The target is bacterial steroid delta-isomerase.

Target sequence: MATNFSFSALLRHLDAGTSPNRSPSSPTEEHMRKVMEAYVANIGKADPEFAAKYMAEGLTLADPVGSDPLAGSNTQESVSEVLSRLIDVPFTPQRAELISPIRFSLENQAAMAFKFWAEIDGRNISIDIIDVMTFDASGKICDIRAYWGIENVTLLD

Starting binder sequence: GQEEFTSLYLGWATGNLPITEESVRMALAAIPDSMEPEERAAVRRVLERGLRKAMEKERRARQ

Structure prediction before any mutation:
Amino acid sequence: MATNFSFSALLRHLDAGTSPNRSPSSPTEEHMRKVMEAYVANIGKADPEFAAKYMAEGLTLADPVGSDPLAGSNTQESVSEVLSRLIDVPFTPQRAELISPIRFSLENQAAMAFKFWAEIDGRNISIDIIDVMTFDASGKICDIRAYWGIENVTLLD
Amino acid sequence: GQEEFTSLYLGWATGNLPITEESVRMALAAIPDSMEPEERAAVRRVLERGLRKAMEKERRARQ
Repeated sequence: MATNFSFSALLRHLDAGTSPNRSPSSPTEEHMRKVMEAYVANIGKADPEFAAKYMAEGLTLADPVGSDPLAGSNTQESVSEVLSRLIDVPFTPQRAELISPIRFSLENQAAMAFKFWAEIDGRNISIDIIDVMTFDASGKICDIRAYWGIENVTLLD
Repeated sequence: GQEEFTSLYLGWATGNLPITEESVRMALAAIPDSMEPEERAAVRRVLERGLRKAMEKERRARQ
């Protein structure tokens, strides 16, 4: 966690062209941006190894926030129960696009707003999503909180 | 193995991996031997059901 951030400290950083140092356990802004852009760009590419490349094995996942977590130590369901819900109907992610610049923090979290397109059980939809991602010391995503509700879903056909 | 299965599972859970005949067959082949036998059997049954659904969808799309 960056220490003692104040308005005067903010101005000093702006004048110097610097940013506060993140702790050693936090990846750089450049790294988090690269990974999050890769995440969005991968939607629709059907790469079965994407998660292994960018996600920690112990990833915790709330998607959407408010539902029972889909992965990690805080899930209430067994693997077979979660899988039964995940593969309930045919699902094809099609693409995604960032709709605003990625937002950073003073530590190891970043957030993005993106539109996600998919075909679900023969229906084409889009979802406006905000993901808040936490990164571990190796630079992998270790927590995802995806914010969306029914109000963010649009039927396209 | 455990690593491969976890990767496929997370791909589906995060919406990064489509549910297709190929991805479901990969998951079936990767179910960890270390999983509790009863849970392993339940996972296999769910995946086999998903495979049938994926094969049916892909068959219809080709027609």

All structures and effects on binding here are a prediction model's best guesses, with nothing measured.

## Candidate 1: position 43

What does Val43Leu do in the binder's third helix, where valine rests against target Val79, Ser80 and Leu83? By the model, the candidate is less likely to bind than the starting design, which remains the current lead. Leucine keeps only Ser80, so its longer shape probably fits this patch poorly.

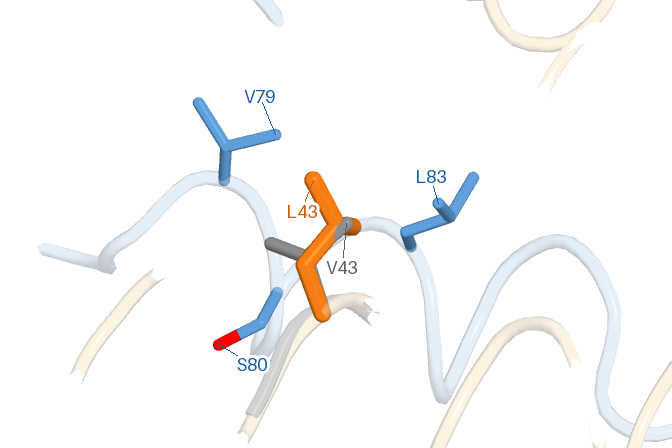
Val43Leu beside target Val79, Ser80 and Leu83, with the old side chain gray, the new one orange and target residues blue. In every panel, a dashed line is a polar contact in that particular model; some don't hold up in repeat predictions, and the text doesn't count them.

## Candidate 2: positions 16 and 57

What about Asn16His/Lys57Arg? Loop residue Asn16 hydrogen-bonds to target Asn42 and touches Phe50; third-helix Lys57 meets target Pro90 and hydrogen-bonds to Thr92.

The model rates this pair more likely to bind, making it the current lead. His16 lies against target Tyr39, Asn42, Ile43 and Phe50, with hydrogen bonds to the Tyr39 and Asp47 backbones. Arg57 keeps only Pro90. A polar ring plausibly suits the partly aromatic site, though neither mutation is tested alone.

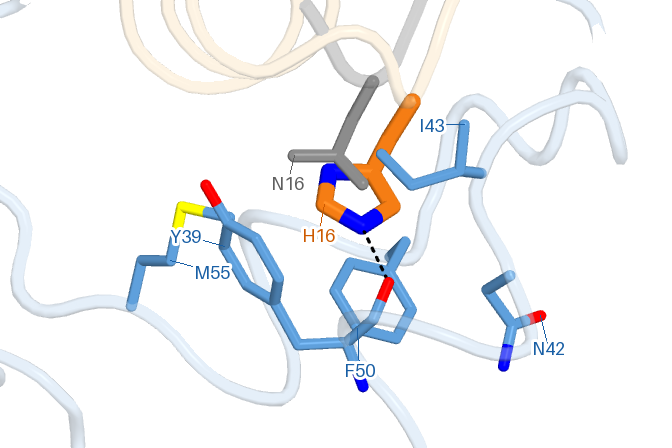
Asn16His among target Tyr39, Asn42, Ile43 and Phe50.

## Candidate 3: positions 16 and 46

How does His16Leu/Val46His fare? It replaces that histidine and a third-helix valine that sits against the target's Leu83 region.

Binding is predicted to be less likely. Leu16 retains nonpolar contacts but loses the hydrogen bonds, while His46 touches target Ser80 and Ser84 without Leu83. Either loss could matter.

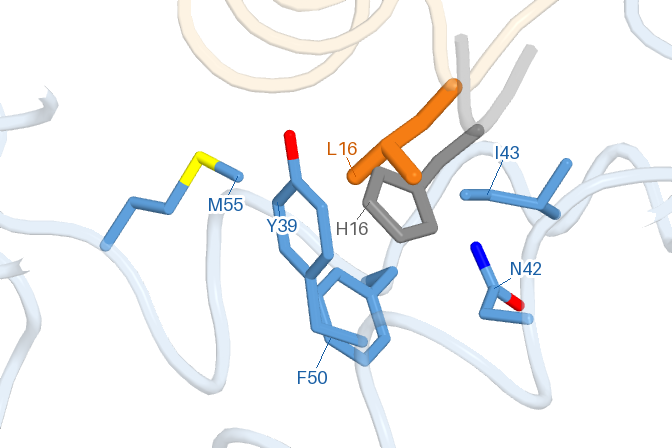
His16Leu near target Tyr39, Ile43 and Phe50.

## Candidate 4: position 16

And His16Gln alone, where the ring lies by target Tyr39 and Phe50? The modelled chance of binding is about the same, so histidine stays. Glutamine touches both aromatics and hydrogen-bonds to target Asn42 and the Tyr39 backbone. A polar side chain with enough reach seems to serve, even without a ring.

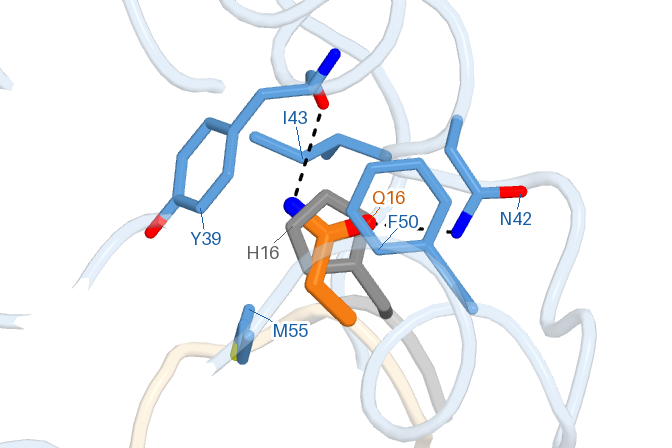
His16Gln near target Tyr39, Asn42 and Phe50.

## Candidate 5: position 27

What follows from Ala27Met, at a second-helix position with no consistent target contact? This candidate is more likely to bind, by the model, and becomes the current lead. Methionine only grazes target Leu83, but binder Phe5, Ile19 and Val43 gain contacts with target Val79, Leu86 and Leu83, respectively. The benefit may be indirect, with the flexible side chain settling its neighbors against this hydrophobic helix.

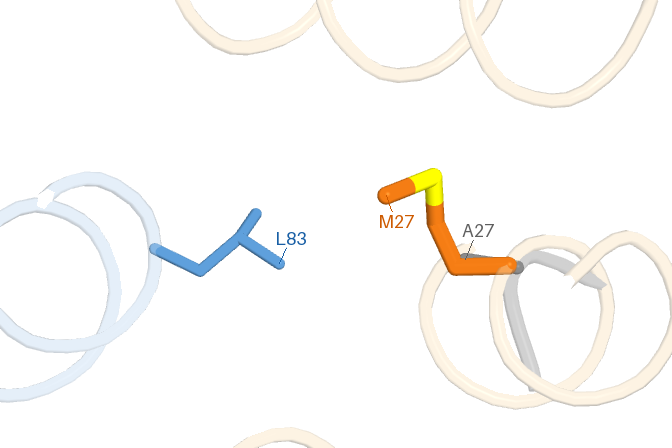
Ala27Met beside target Leu83.

## Candidate 6: positions 7 and 11

What happens with Ser7Trp/Gly11Tyr in the first helix? Ser7 hydrogen-bonds to the backbone of target Ala52, and Gly11 just brushes target Ala51.

The model finds binding less likely. Trp7 trades the hydrogen bond for contact with target Pro48 and Ala51, and Tyr11 spreads over Ala46, Asp47, Ala51 and Met55. Meanwhile, binder Leu10 and Thr14 lose target Met55, suggesting that the added bulk displaces existing packing.

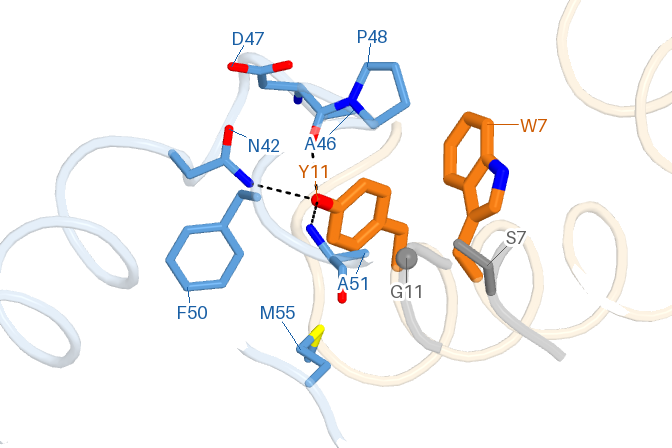
Ser7Trp/Gly11Tyr near target Asp47, Pro48, Ala51 and Met55.

## Candidate 7: position 2

Does Gln2Met matter at the start of the first helix, where glutamine skims target Glu57? Predicted binding is essentially unchanged, and the mutation is not kept. Methionine skims the same residue, so this position probably contributes little.

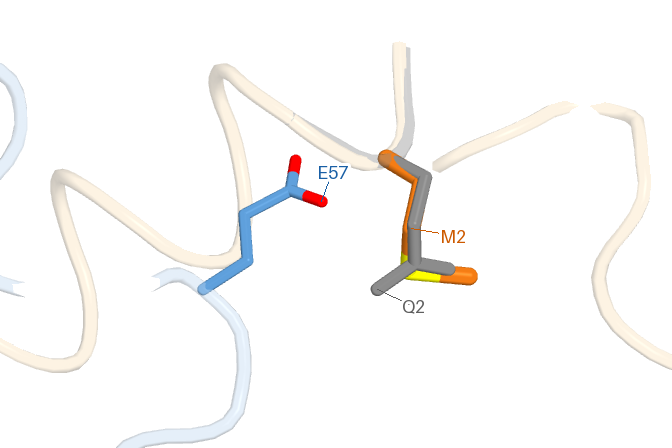
Gln2Met beside target Glu57.

## Candidate 8: positions 17 and 46

What is the effect of Leu17Ile/Val46Phe? Loop residue Leu17 leans on target Pro48, and Val46 on target Ser80, Leu83 and Ser84.

The candidate is far less likely to bind, by the model. Ile17 adds target Ala46 and Asp47, but Phe46 loses Leu83, and binder Arg49 loses its hydrogen bond to target Ser84. As with histidine, a ring at 46 may be too bulky, although both were tested alongside another mutation.

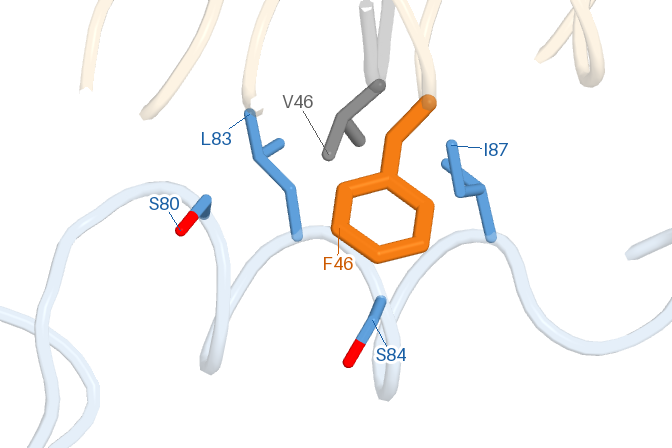
Val46Phe near target Ser80, Leu83 and Ser84.

## Candidate 9: positions 26 and 49

How does the model treat Met26Leu/Arg49Leu? Second-helix Met26 touches target Pro48, while third-helix Arg49 hydrogen-bonds to target Ser84 and forms a salt bridge with Asp88.

It judges binding less likely. Neither leucine holds a lasting target contact, presumably because leucine lacks both methionine's reach and arginine's charge.

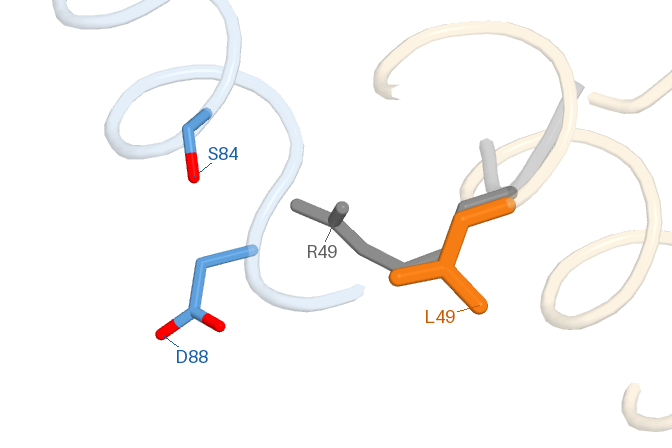
Arg49Leu near target Ser84 and Asp88.

## Candidate 10: position 42

What does Ala42Leu change, given that this third-helix alanine scarcely meets target Ser80? By the model, binding becomes less likely. Leucine makes the same faint contact, so the contacts leave the drop unexplained.

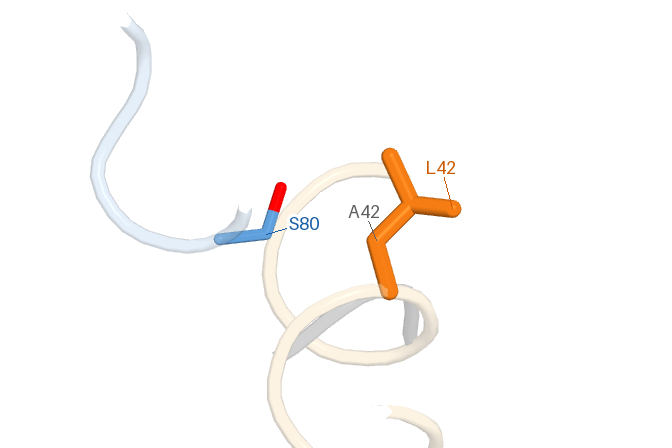
Ala42Leu beside target Ser80.

## Candidate 11: position 5

What comes of Phe5Pro, where the first-helix ring covers target Val79? The result is less likely to bind in the prediction. Pro5 has no dependable target contact, and binder Ser7 loses its bond to target Ala52. Proline removes hydrophobic surface and may also distort the helix.

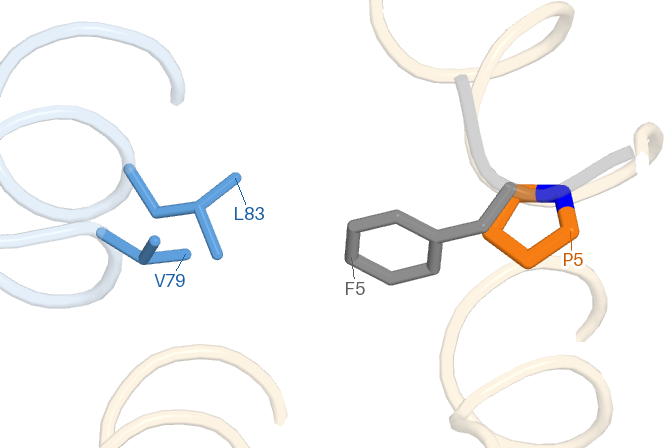
Phe5Pro near target Val79 and Leu83.

## Candidate 12: position 19

How does Ile19Glu play out in the loop, where isoleucine lies against target Leu86? The model makes binding less likely. Glutamate touches target Ile87 instead, and binder Arg49 loses its salt bridge to target Asp88. A negative charge probably sits badly among hydrophobic residues and near an aspartate.

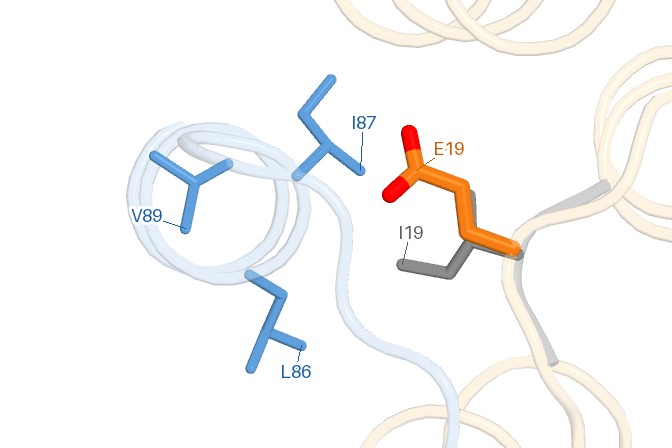
Ile19Glu near target Leu86, Ile87 and Val89.

## Candidate 13: positions 42 and 57

What about Ala42Gly/Arg57Asp, with alanine grazing target Ser80 and arginine resting on target Pro90? This pair is predicted to be less likely to bind. Both contacts persist, but binder Arg49 lets go of target Ser84 and Asp88. Glycine may loosen the helix, or aspartate may be unwelcome near the acidic Asp88.

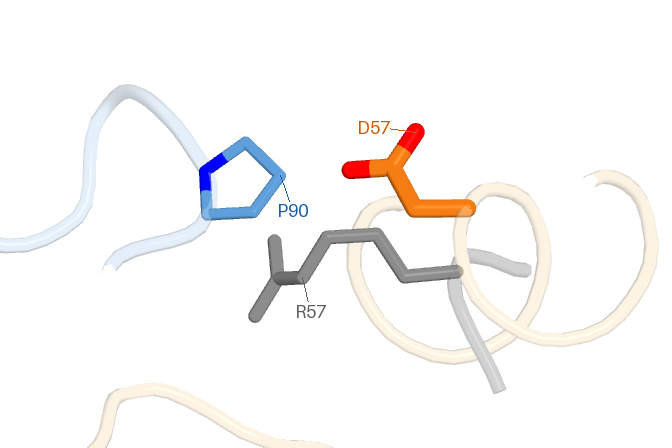
Arg57Asp beside target Pro90.

## Candidate 14: positions 53 and 57

Where does Lys53His/Arg57Val lead? Third-helix Lys53 forms a salt bridge and a hydrogen bond with target Asp88, and Arg57 meets target Pro90.

Binding is less likely, according to the model. His53 moves onto Pro90, which Val57 hardly reaches, and the salt bridges from binder positions 49 and 53 vanish. Long, positive side chains appear to suit this edge.

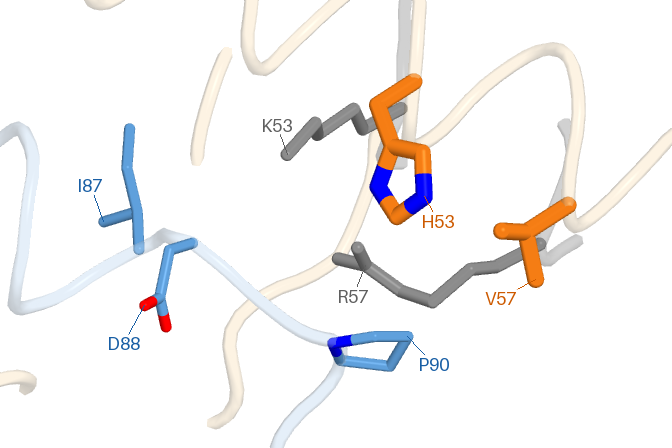
Lys53His/Arg57Val near target Ile87, Asp88 and Pro90.

## Candidate 15: positions 11 and 39

What does Gly11Trp/Glu39Val do? Gly11 lies close to target Ala51, and third-helix Glu39 hydrogen-bonds to target Ser80 and the Val79 backbone.

The model considers this candidate much less likely to bind. Val39 gives up those bonds and touches target Gln76. Trp11 meets target Asp47 and Ala51, while binder His16 loses target Phe50, as it did with Tyr11. Crowding and lost hydrogen bonds could both contribute.

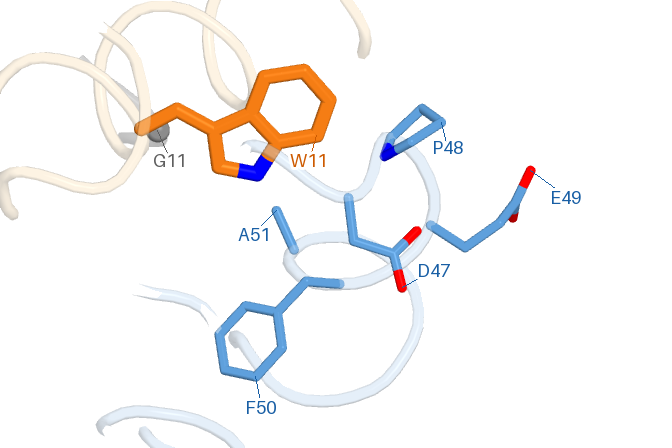
Gly11Trp near target Asp47, Phe50 and Ala51.

## Candidate 16: positions 6 and 42

And Thr6Val/Ala42Leu, where first-helix Thr6 touches target Glu57 and Ala42 brushes target Ser80? Modelled binding is less likely. Both contacts remain, though binder Tyr9 loses target Leu83. Ala42Leu was unfavorable alone, so valine need not be the cause.

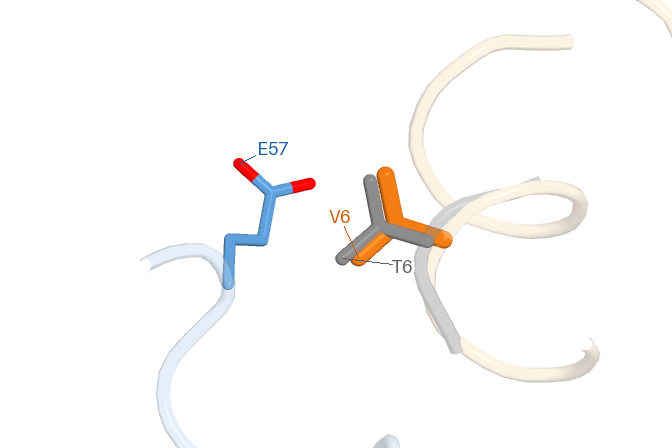
Thr6Val beside target Glu57.

## Candidate 17: positions 13 and 43

How does Ala13Lys/Val43Pro turn out? First-helix Ala13 lightly touches target Leu61, Asp63 and Leu70, while Val43 sits on target Val79, Ser80 and Leu83.

By the model, the pair is far less likely to bind. Lys13 reaches target Leu61 and Leu86 and hydrogen-bonds to the Asp63 backbone, but Pro43 only grazes Ser80 and Leu83. Proline within a helix is a likely culprit, though placing a charge among leucines may also cost.

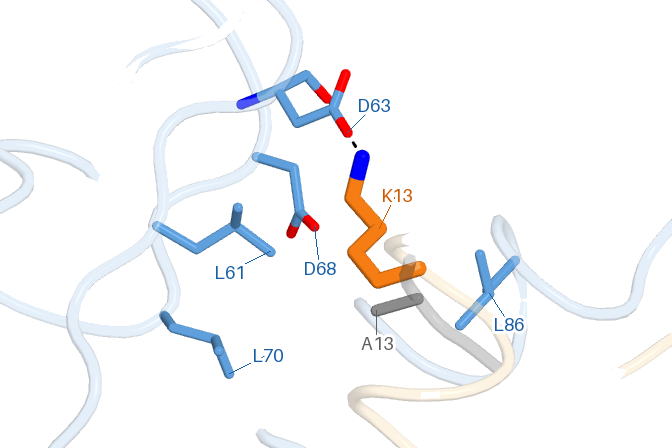
Ala13Lys near target Leu61, Asp63 and Leu86.

## Candidate 18: position 13

What does Ala13Leu do by itself, where alanine just reaches target Leu61, Asp63 and Leu70? The model calls it more likely to bind, and it becomes the current lead. Leucine nestles against target Leu61, Leu70 and Leu86, and binder Trp12 also gains Leu86. It apparently fills a hydrophobic hollow that alanine left open.

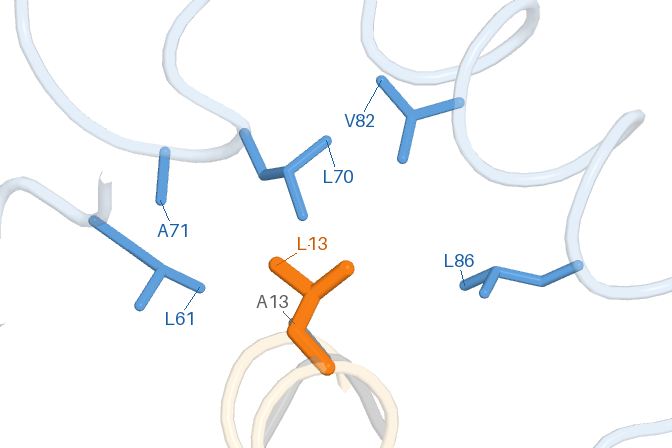
Ala13Leu among target Leu61, Leu70 and Leu86.

## What the predictions favor

The best design carries Ala13Leu/Asn16His/Ala27Met/Lys57Arg. The model is confident in its interface and rates it far more likely to bind than the starting design.

Final binder sequence: GQEEFTSLYLGWLTGHLPITEESVRMMLAAIPDSMEPEERAAVRRVLERGLRKAMERERRARQ

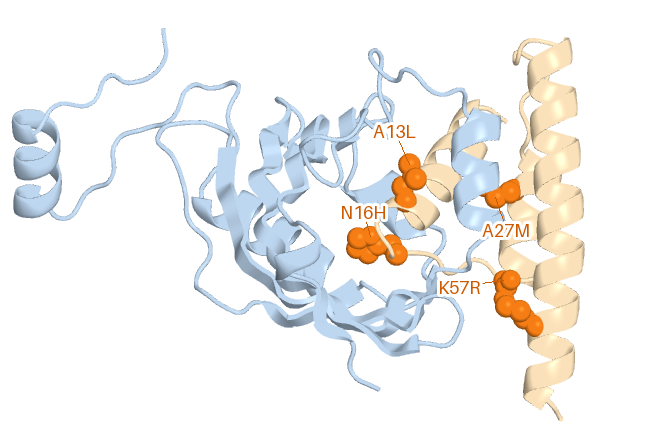
The final complex, with the target pale blue, the binder pale orange and side chains that differ from the start as orange spheres.

The predictions favor well-fitted hydrophobic coverage of the target helix bearing Val79, Leu83 and Leu86. Binder Phe5, Tyr9, Trp12, Ile19 and Met27 supply it, together with compact valines at 43 and 46. Leucine at binder position 13 suits the target's leucine cluster, beside binder Leu10 and Thr14 on target Met55.

Around that core, the model prefers histidine or glutamine at binder position 16, facing target Tyr39 and Phe50. It also appears to favor Glu39 bonding to target Ser80, and long, positive side chains at 49, 53 and 57 near target Asp88 and Pro90, though Lys53 has no steady contact in the final model.

The predictions argue against proline at binder positions 5 and 43, negative charge at 19, and leucine at 42 or 43. Large rings at 7, 11 and 46 also look unfavorable, on evidence from paired mutations only. Added contacts seem to help only when the surrounding fit survives.